The binder covered a surface of a rosid TIR domain-containing protein where an exposed strand ran between a hydrophobic patch and a helical region bearing aromatic and charged side chains. Such a site offers backbone hydrogen bonds along its middle and side-chain contacts on either flank.

Target sequence: MEAIKDSAATIAVISRRYADSRWCLEELARVVEYRKLLLPVFYQVDPSHVRKQKGPFEQDFLNLEERFGVEKVARWRRAMEKAGGISGWDSRIWE

Starting minibinder, 84 residues: NSVWVVKSNIVKLNGKPDPEKIIKVLLEFADDVDIDSVIVRELGENLIEITLFVKVKSDDEEKAAEKAEREGKLLVKKFKEVLQ

Backbone model:
């Protein structure tokens, strides 16, 4: 509880499997909801796919919605949308 | 067949962490190991918390935890090497 409120910045490595784990999504949602500084690292993924929950994330979010319901998953979709809209680091350019 | 493991490590650095250097370490680490996600939180001027999210192809949760522990130690070592 207090650790997230005390954090100055959060760096999140977003890979193609990020939406396969509700724990990753839950942590991301907490960072976005507490309005902490988020520095996303887009590892081997297109930031637009993160923002729009498309590409490798599309089926994962459909599966989550079927299991947990659309309303519950909408919180995680909003977190992904916010993260994907931040200017961050794109691993495909870094070499 | 697969288990999700979440492992956190707190690392004390010699100075204020540089986000760009932290990101370079994370990108190199992601290339070197099979890891699904890492979250790094700055806890203060010289403290970071590294949280690993690892999906392990194993029926044995203890083996999955050992893999996550090993990879967490490697990442911590790499942070100390680069950020000190």
């Amino acid at each position: 509880m207090e650790a997230i409120k005390d954090s100055a910045a959060t760096i999140a490595v977003i890979s193609r499997r990020y939406a396969d784990s509700r724990w990753c999504l839950e942590e991301l949602a907490r960072v976005v909801e507490y309005r902490k500084l988020l520095l996303p690292v887009f590892y081997q993924v297109d930031p637009s796919h993160v923002r729009k929950q498309k590409g490798p994330f599309e089926q994962d979010f459909l599966n989550l919605e079927e299991r947990f319901g659309v309303e519950k998953v909408a919180r995680w979709r909003r977190a992904m949308e916010k993260a994907g809209g931040i200017s961050g680091w794109d691993s495909r350019i870094w070499e | 067949n697969s288990v999700w493991v979440v492992k956190s490590n707190i690392v004390k650095l010699n100075g204020k962490p540089d986000p760009e250097k932290i990101i370079k370490v994370l990108l190199e680490f992601a290339d070197d190991v099979d890891i699904d996600s890492v979250i790094v939180r700055e806890l203060g001027e010289n403290l970071i918390e590294i949280t690993l999210f690892v999906k392990v192809k194993s029926d044995d949760e203890e083996k999955a935890a050992e893999k996550a522990e090993r990879e967490g130690k490697l990442l911590v070592k790499k942070f100390k090497e680069v950020l000190q």

In the starting model, the binder's second strand paired with the target strand running from A9 to V13. Its first helix lay across target I11, L39, V41, Y43, W89 and W94, while its first and third strands reached target D20, W23 and C24. All structures and changes in binding described here were predicted by computation, and none was measured. Each variant made one or more swaps in the baseline, meaning the best binder up to that point.

## Variant 1: K24Q, V38A, V40L

The swaps K24Q in the first helix and V38A and V40L in the second strand were predicted to weaken binding. Binder K24 had rested on target W94, and the valines had made backbone hydrogen bonds with target V13 and I11. The variant could not be placed reliably on the target. Valine favors strands more than alanine or leucine does, so the pairing may have suffered, but no single swap could be blamed.

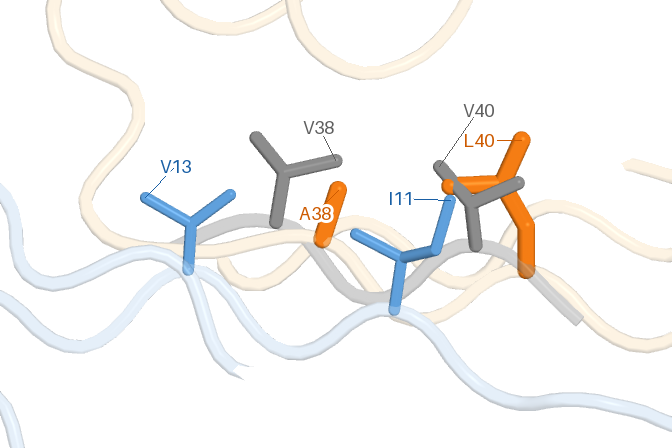
V38A and V40L beside target I11 and V13, with old side chains gray, new ones orange and target residues blue. In every panel, a dashed line is a polar contact in that particular model; the text counts only contacts that most of the models share.

## Variant 2: K24E

K24E alone left predicted affinity about the same, and the starting design remained the baseline. Glutamate lay against target W94 just as lysine had. Since reversing the charge mattered so little, this helix contact probably relied on the hydrocarbon stem that both side chains share.

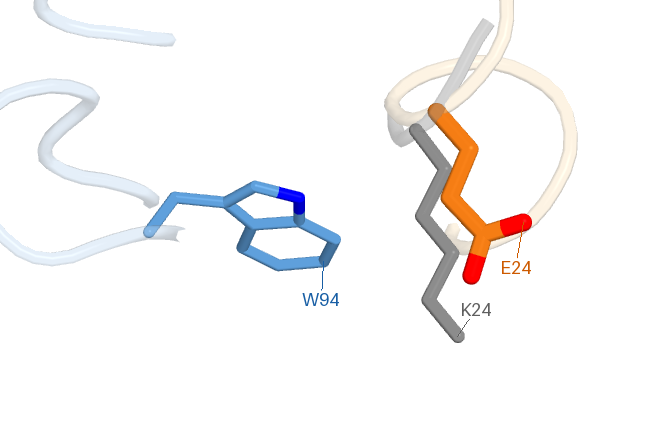
K24E next to target W94.

## Variant 3: L27F, S37T, V38L

Together, L27F, S37T and V38L came out behind in the prediction. In the baseline, helix residue L27 sat among target V41, S91 and W94, while strand residues S37 and V38 hydrogen-bonded to the backbone of target V13. Every swap added bulk, which may have crowded the interface, but there was no trustworthy model of the new complex to confirm this.

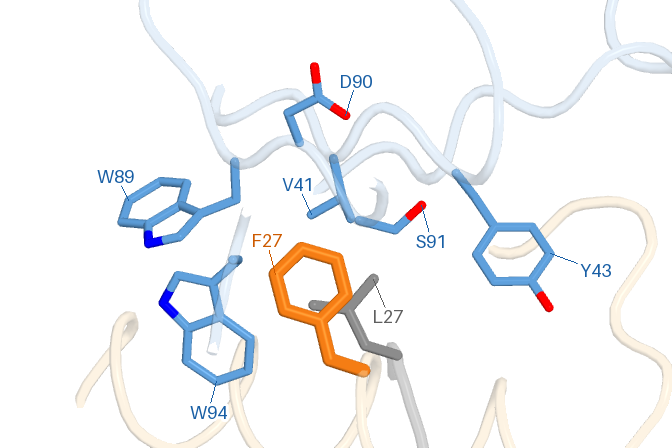
L27F among target V41, Y43, W89, S91 and W94.

## Variant 4: P19Y

P19Y, early in the first helix, was predicted to strengthen binding greatly and became the baseline. Proline had touched target L39; tyrosine kept that contact and also reached target A9. Its broad ring plausibly covered this nonpolar spot more fully.

The binder also shifted, so that its V38 paired with target I11 instead of V13, a change in strand register. Binder L27 gained contact with target Y43, while binder I22 and L26 left target I11 and V13. The benefit may therefore have come from the new placement as well as from the ring itself.

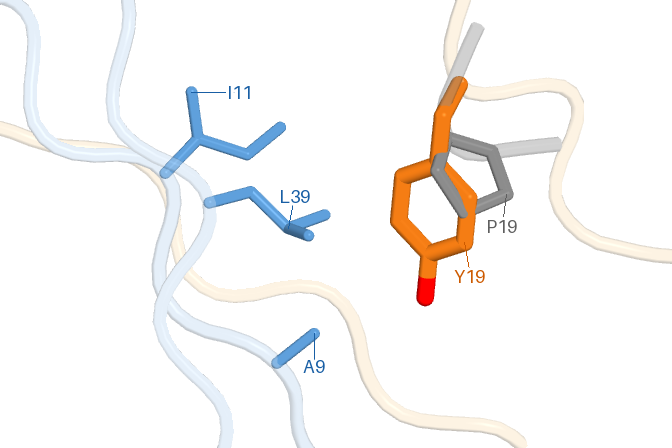
P19Y with target A9, I11 and L39.

## Variant 5: W4Q, Y19K, D31E

With W4Q, Y19K and D31E, predicted affinity was lower. Binder K19 still reached target A9 and L39 and added a hydrogen bond to the backbone of target S7. On the first strand, binder Q4 hydrogen-bonded to target S21 but lacked tryptophan's contact with target D20. Binder E31 only grazed target Y43, to which aspartate had hydrogen-bonded. The binder moved, and its V38 lost the pairing with target I11. The new polar contacts apparently did not repay these losses, though the swaps' effects could not be separated.

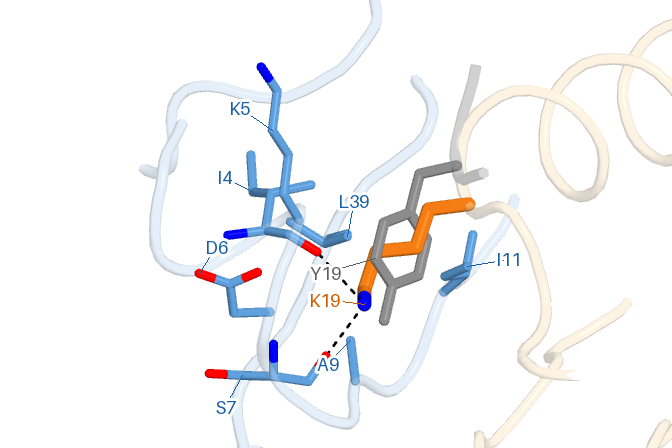
Y19K near target S7, A9, I11 and L39.

## Variant 6: V38M

The single swap V38M fell far behind the baseline in the prediction. Valine had both lain against target I11 and paired with its backbone, whereas methionine made those contacts with target V13, as in the starting register. Binder V40 also lost its backbone pairing with target A9. A short, beta-branched side chain may have held this strand in place better than a long, flexible one.

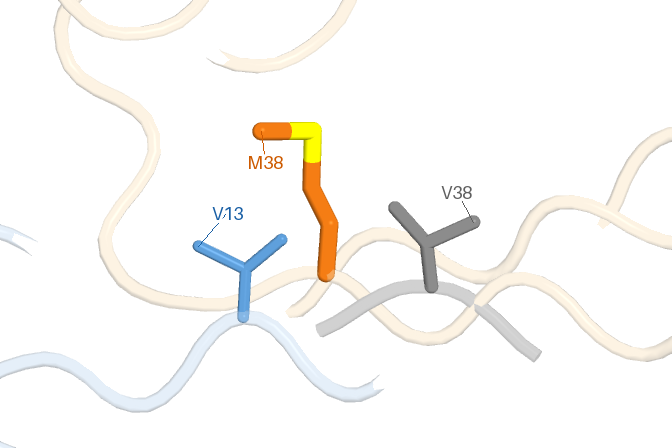
V38M beside target V13, with the old binder laid onto the new pose.

## Variant 7: L27R, D31N, R41E

Combining L27R, D31N and R41E sharply lowered predicted affinity, and no dependable binding arrangement emerged. Binder L27 had nestled among target V41, Y43, S91 and W94, binder D31 had hydrogen-bonded to target Y43, and binder R41 had touched target A8. Burying a charge is costly, which made arginine at position 27 a likely suspect, although it was not tested alone.

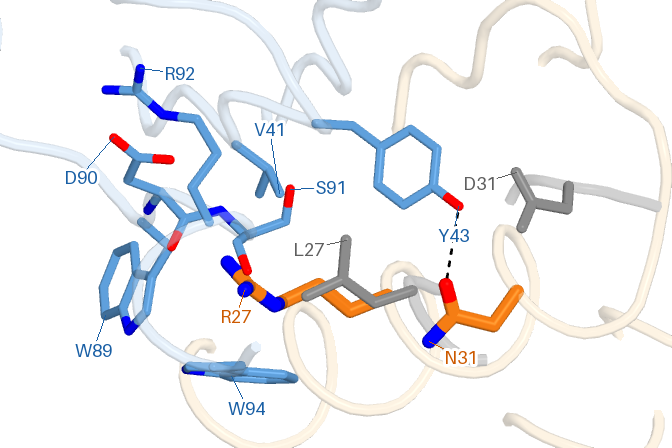
L27R and D31N facing target V41, Y43, S91 and W94.

## Variant 8: R41K

R41K, in the second strand, made no appreciable difference to predicted binding and was not kept. Lysine leaned on target A8 as arginine had. Both are long and positively charged, and arginine's guanidinium group seemed to add nothing special here.

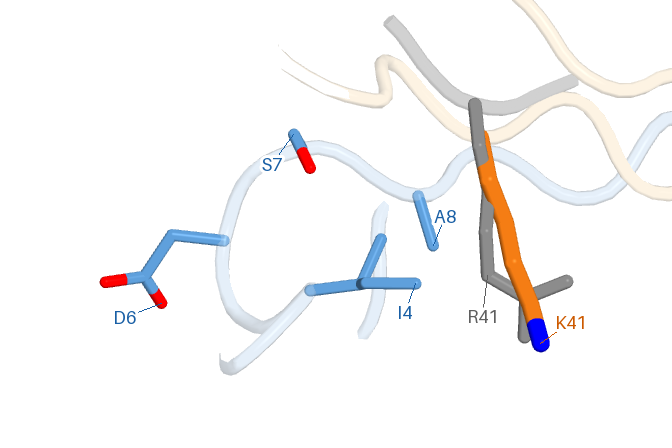
R41K alongside target I4, D6, S7 and A8.

## Variant 9: I23L, I35A, S37T

The set I23L, I35A and S37T was predicted to weaken binding severely. Binder I23 had been surrounded by target I11, V41, W89 and W94, whereas binder I35 only brushed target V13 and binder S37 hydrogen-bonded to target E27. The new complex was too uncertain to interpret. Leucine branches differently from isoleucine and may have fitted the hydrophobic patch poorly, but either strand swap could also have contributed.

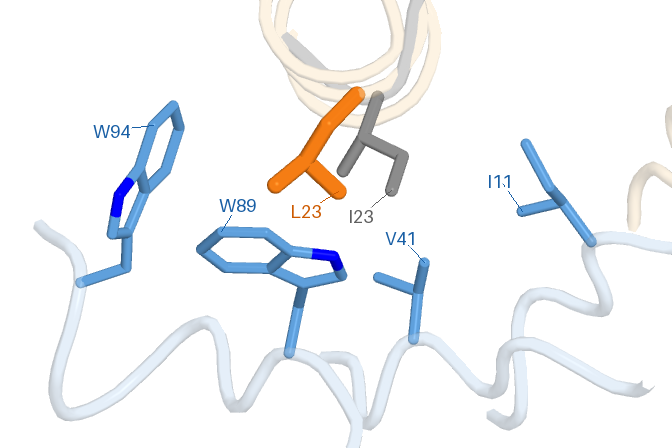
I23L amid target I11, V41, W89 and W94.

## Variant 10: I23H

I23H on its own gave a much lower predicted affinity. Isoleucine's contacts with target I11, V41, W89 and W94 gave way to a model with no settled position for the binder. This time the loss could be traced to one helix residue. Histidine's flat ring carries nitrogens that need hydrogen-bond partners, which this oily patch probably could not supply.

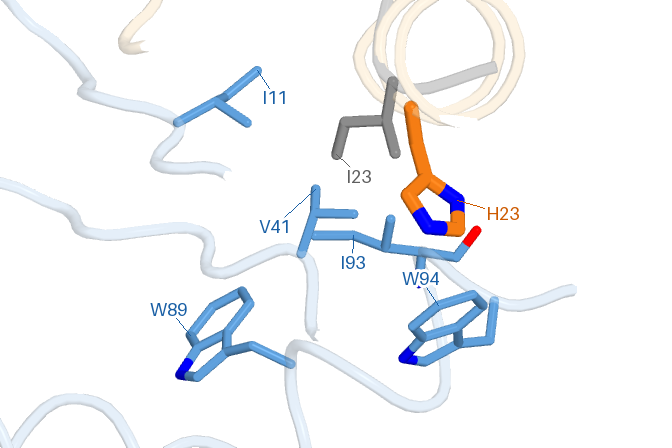
I23H with target I11, V41, W89, I93 and W94.

## Variant 11: L27F, R41Y, F53Y

The aromatic swaps L27F, R41Y and F53Y came out far behind in the prediction. Yet each new residue touched more of the target. Binder F27 added target W89, binder Y41 spread over target A3, I4, S7 and T10 and hydrogen-bonded to target E27, and binder Y53 met target W23 and C24.

Meanwhile the binder shifted, separating its Y19 from target A9 and breaking the backbone pairing of its V38 with target I11. The local gains may have come at the expense of the overall fit.

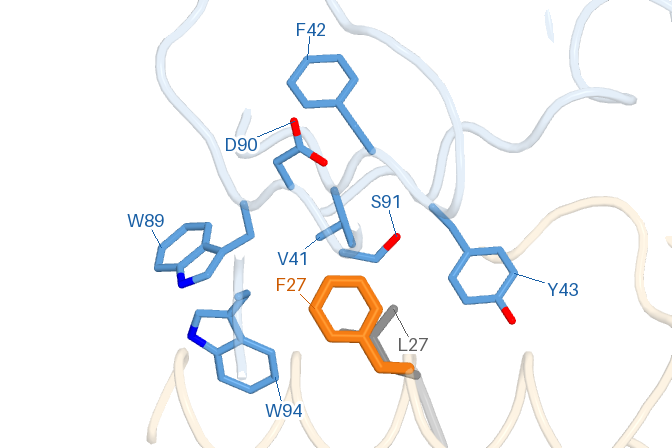
L27F shown against target V41, Y43, W89, S91 and W94.

## Variant 12: R70E

After R70E, predicted affinity was essentially unchanged, and the baseline stood. This position in the binder's second helix made no consistent contact with the target as either residue, which probably explained why the charge reversal was tolerated.

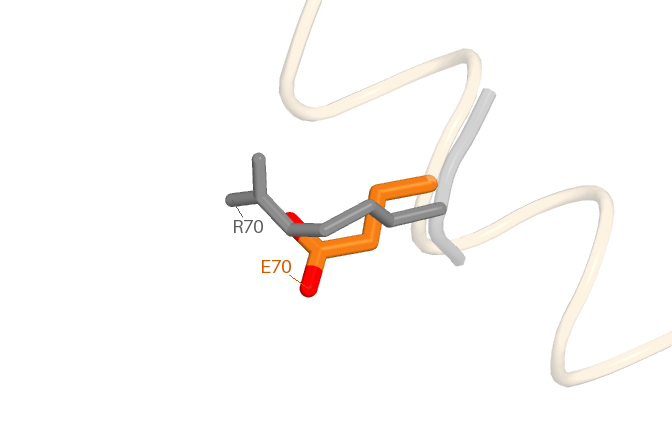
R70E, with no target residue near enough to be drawn.

## Variant 13: L27A

L27A was predicted to weaken binding. Alanine still touched target Y43 and W94 but no longer reached target V41 or S91. Because alanine suits a helix well, the likelier cause was the space left unfilled between the binder's first helix and the target.

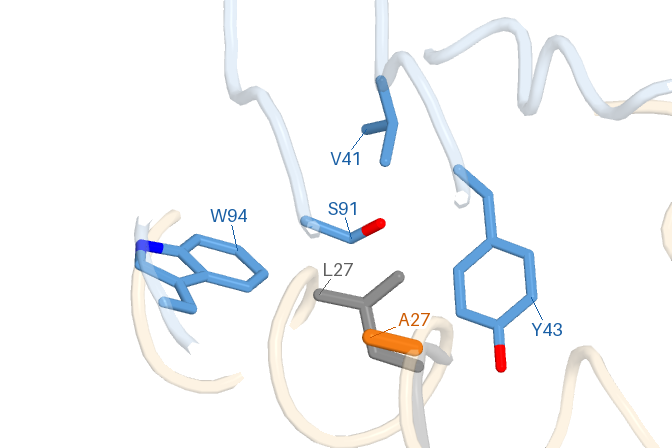
L27A opposite target V41, Y43, S91 and W94.

## Variant 14: S37H

S37H, in the second strand, came out ahead in the prediction and joined P19Y in the baseline. Serine had hydrogen-bonded to target E27. Histidine instead lay among target A12, Y18, C24 and E27 and hydrogen-bonded to Y18. Elsewhere, binder D36 was no longer close to the like charge of target E27, although binder K57 lost a salt bridge with target D20.

A polar ring seemed well matched to this partly polar niche between the target's strand and helices. The contrast with I23H showed how much the value of a side chain depends on its surroundings.

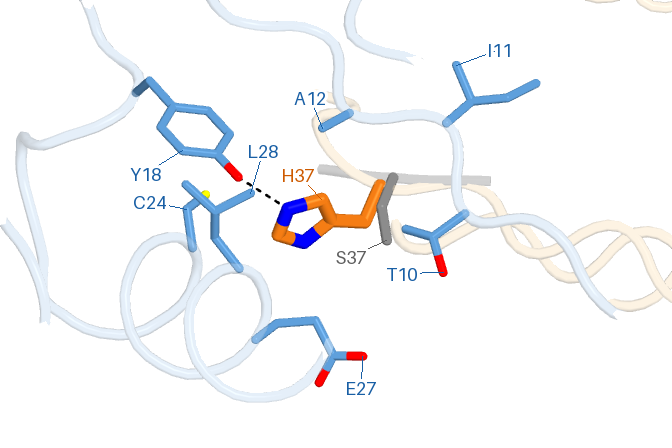
S37H among target A12, Y18, C24 and E27.

## Variant 15: I35N, H37S, E42K

Making I35N, H37S and E42K together reduced predicted affinity steeply. Back as serine, binder residue 37 still touched target Y18 but gave up the hydrogen bond to it and the contacts with target A12, C24 and E27. Binder N35 met target R17, and the strand slid to its starting register, with binder V38 pairing with target V13 and binder K42 with target A9 rather than S7. Removing histidine plausibly accounted for part of the decline, though the other swaps may have shared in it.

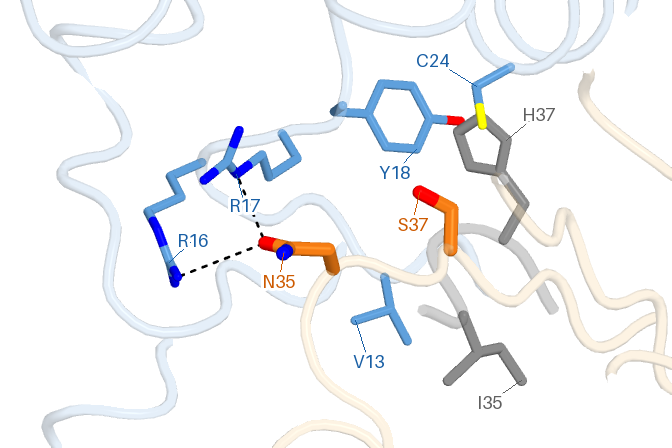
H37S and I35N near target V13, R17, Y18 and C24, with the old binder laid onto the new pose.

## Variant 16: D36V, E42K, K55Y

For D36V, E42K and K55Y, predicted affinity was higher, and all three entered the baseline. Binder D36 had paired with the backbone of target V13 and touched target Y18 and C24; valine instead made a nonpolar contact with V13. On the third strand, binder Y55 kept lysine's contact with target C24 and added target W23. Binder K42 retained the backbone pairing with target S7, and binder D34 gained a salt bridge with target R17.

Better hydrophobic coverage was a reasonable explanation, but the credit belonged to the group. E42K had now appeared in both a losing and a winning set, so its own effect remained unknown.

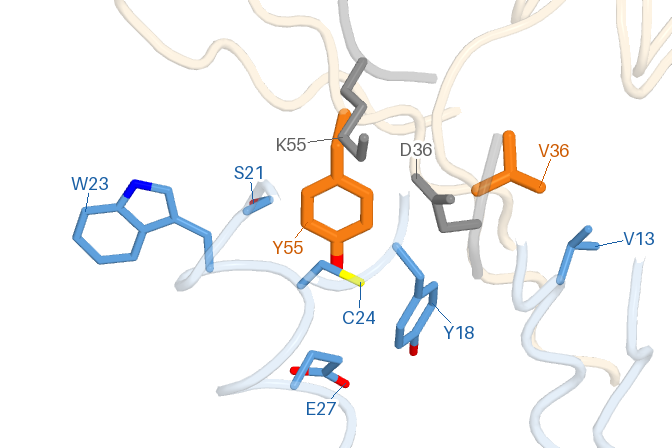
D36V and K55Y with target V13, Y18, W23 and C24.

## Variant 17: Y55F

Y55F lowered predicted affinity, so tyrosine stayed. Phenylalanine rested on the same target residues, W23 and C24, and binder K57 even regained its salt bridge with target D20. The comparison pointed to a role for tyrosine's hydroxyl group, but the contacts did not reveal what it was.

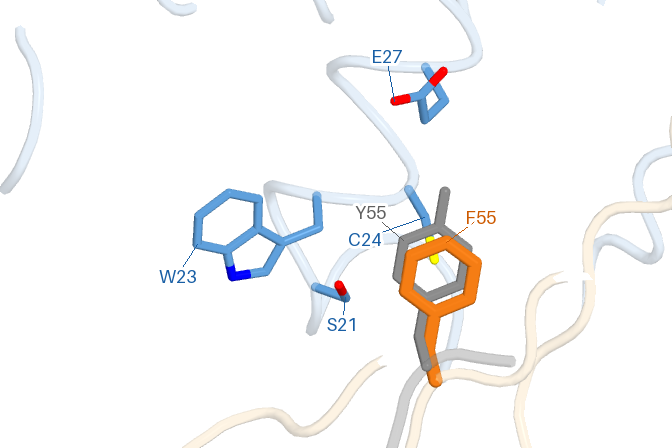
Y55F beside target S21, W23, C24 and E27.

## The resulting design and its lessons

The best design was variant 16, which carried P19Y, D36V, S37H, E42K and K55Y. Its interface was modelled with confidence, and its predicted affinity was far higher than that of the starting binder.

Final sequence: NSVWVVKSNIVKLNGKPDYEKIIKVLLEFADDVDIVHVIVRKLGENLIEITLFVYVKSDDEEKAAEKAEREGKLLVKKFKEVLQ

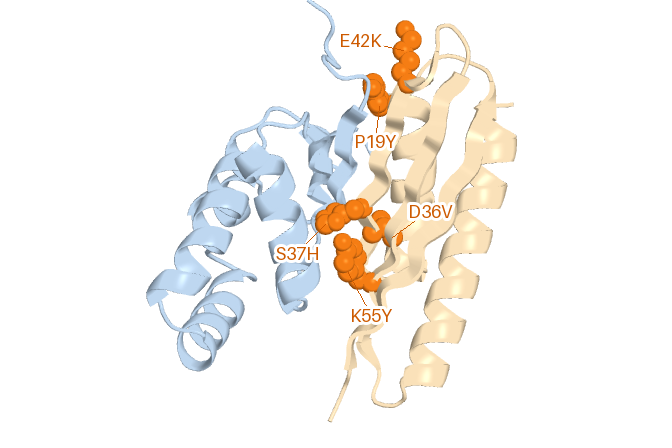
The whole final complex, with the target pale blue, the binder pale orange and side chains that differ from the start as orange spheres.

Along the middle of the site, the predictions favored a binder strand whose residues 38, 40 and 42 paired with target I11, A9 and S7, with valine much preferred to methionine at 38. Over the hydrophobic patch, they favored a binder helix with tyrosine at 19 to span target A9 and L39, and the aliphatic side chains of I23 and L27 against target V41 and W94. Binder D31 supplied a hydrogen bond to target Y43, though its worth was never tested alone.

On the other flank, the predictions preferred rings with a polar group: histidine at binder position 37 against target Y18, and tyrosine rather than phenylalanine at 55 against target W23 and C24. Binder positions 24 and 70 tolerated charge reversal, and 41 accepted lysine.

The changes to avoid, by these predictions, were a polar ring at binder position 23, a small side chain at 27 and, less certainly, a charged or aromatic one there. Once binder residue 38 had paired with target I11, every variant that shifted it away came out behind, even when the new side chains touched more of the target.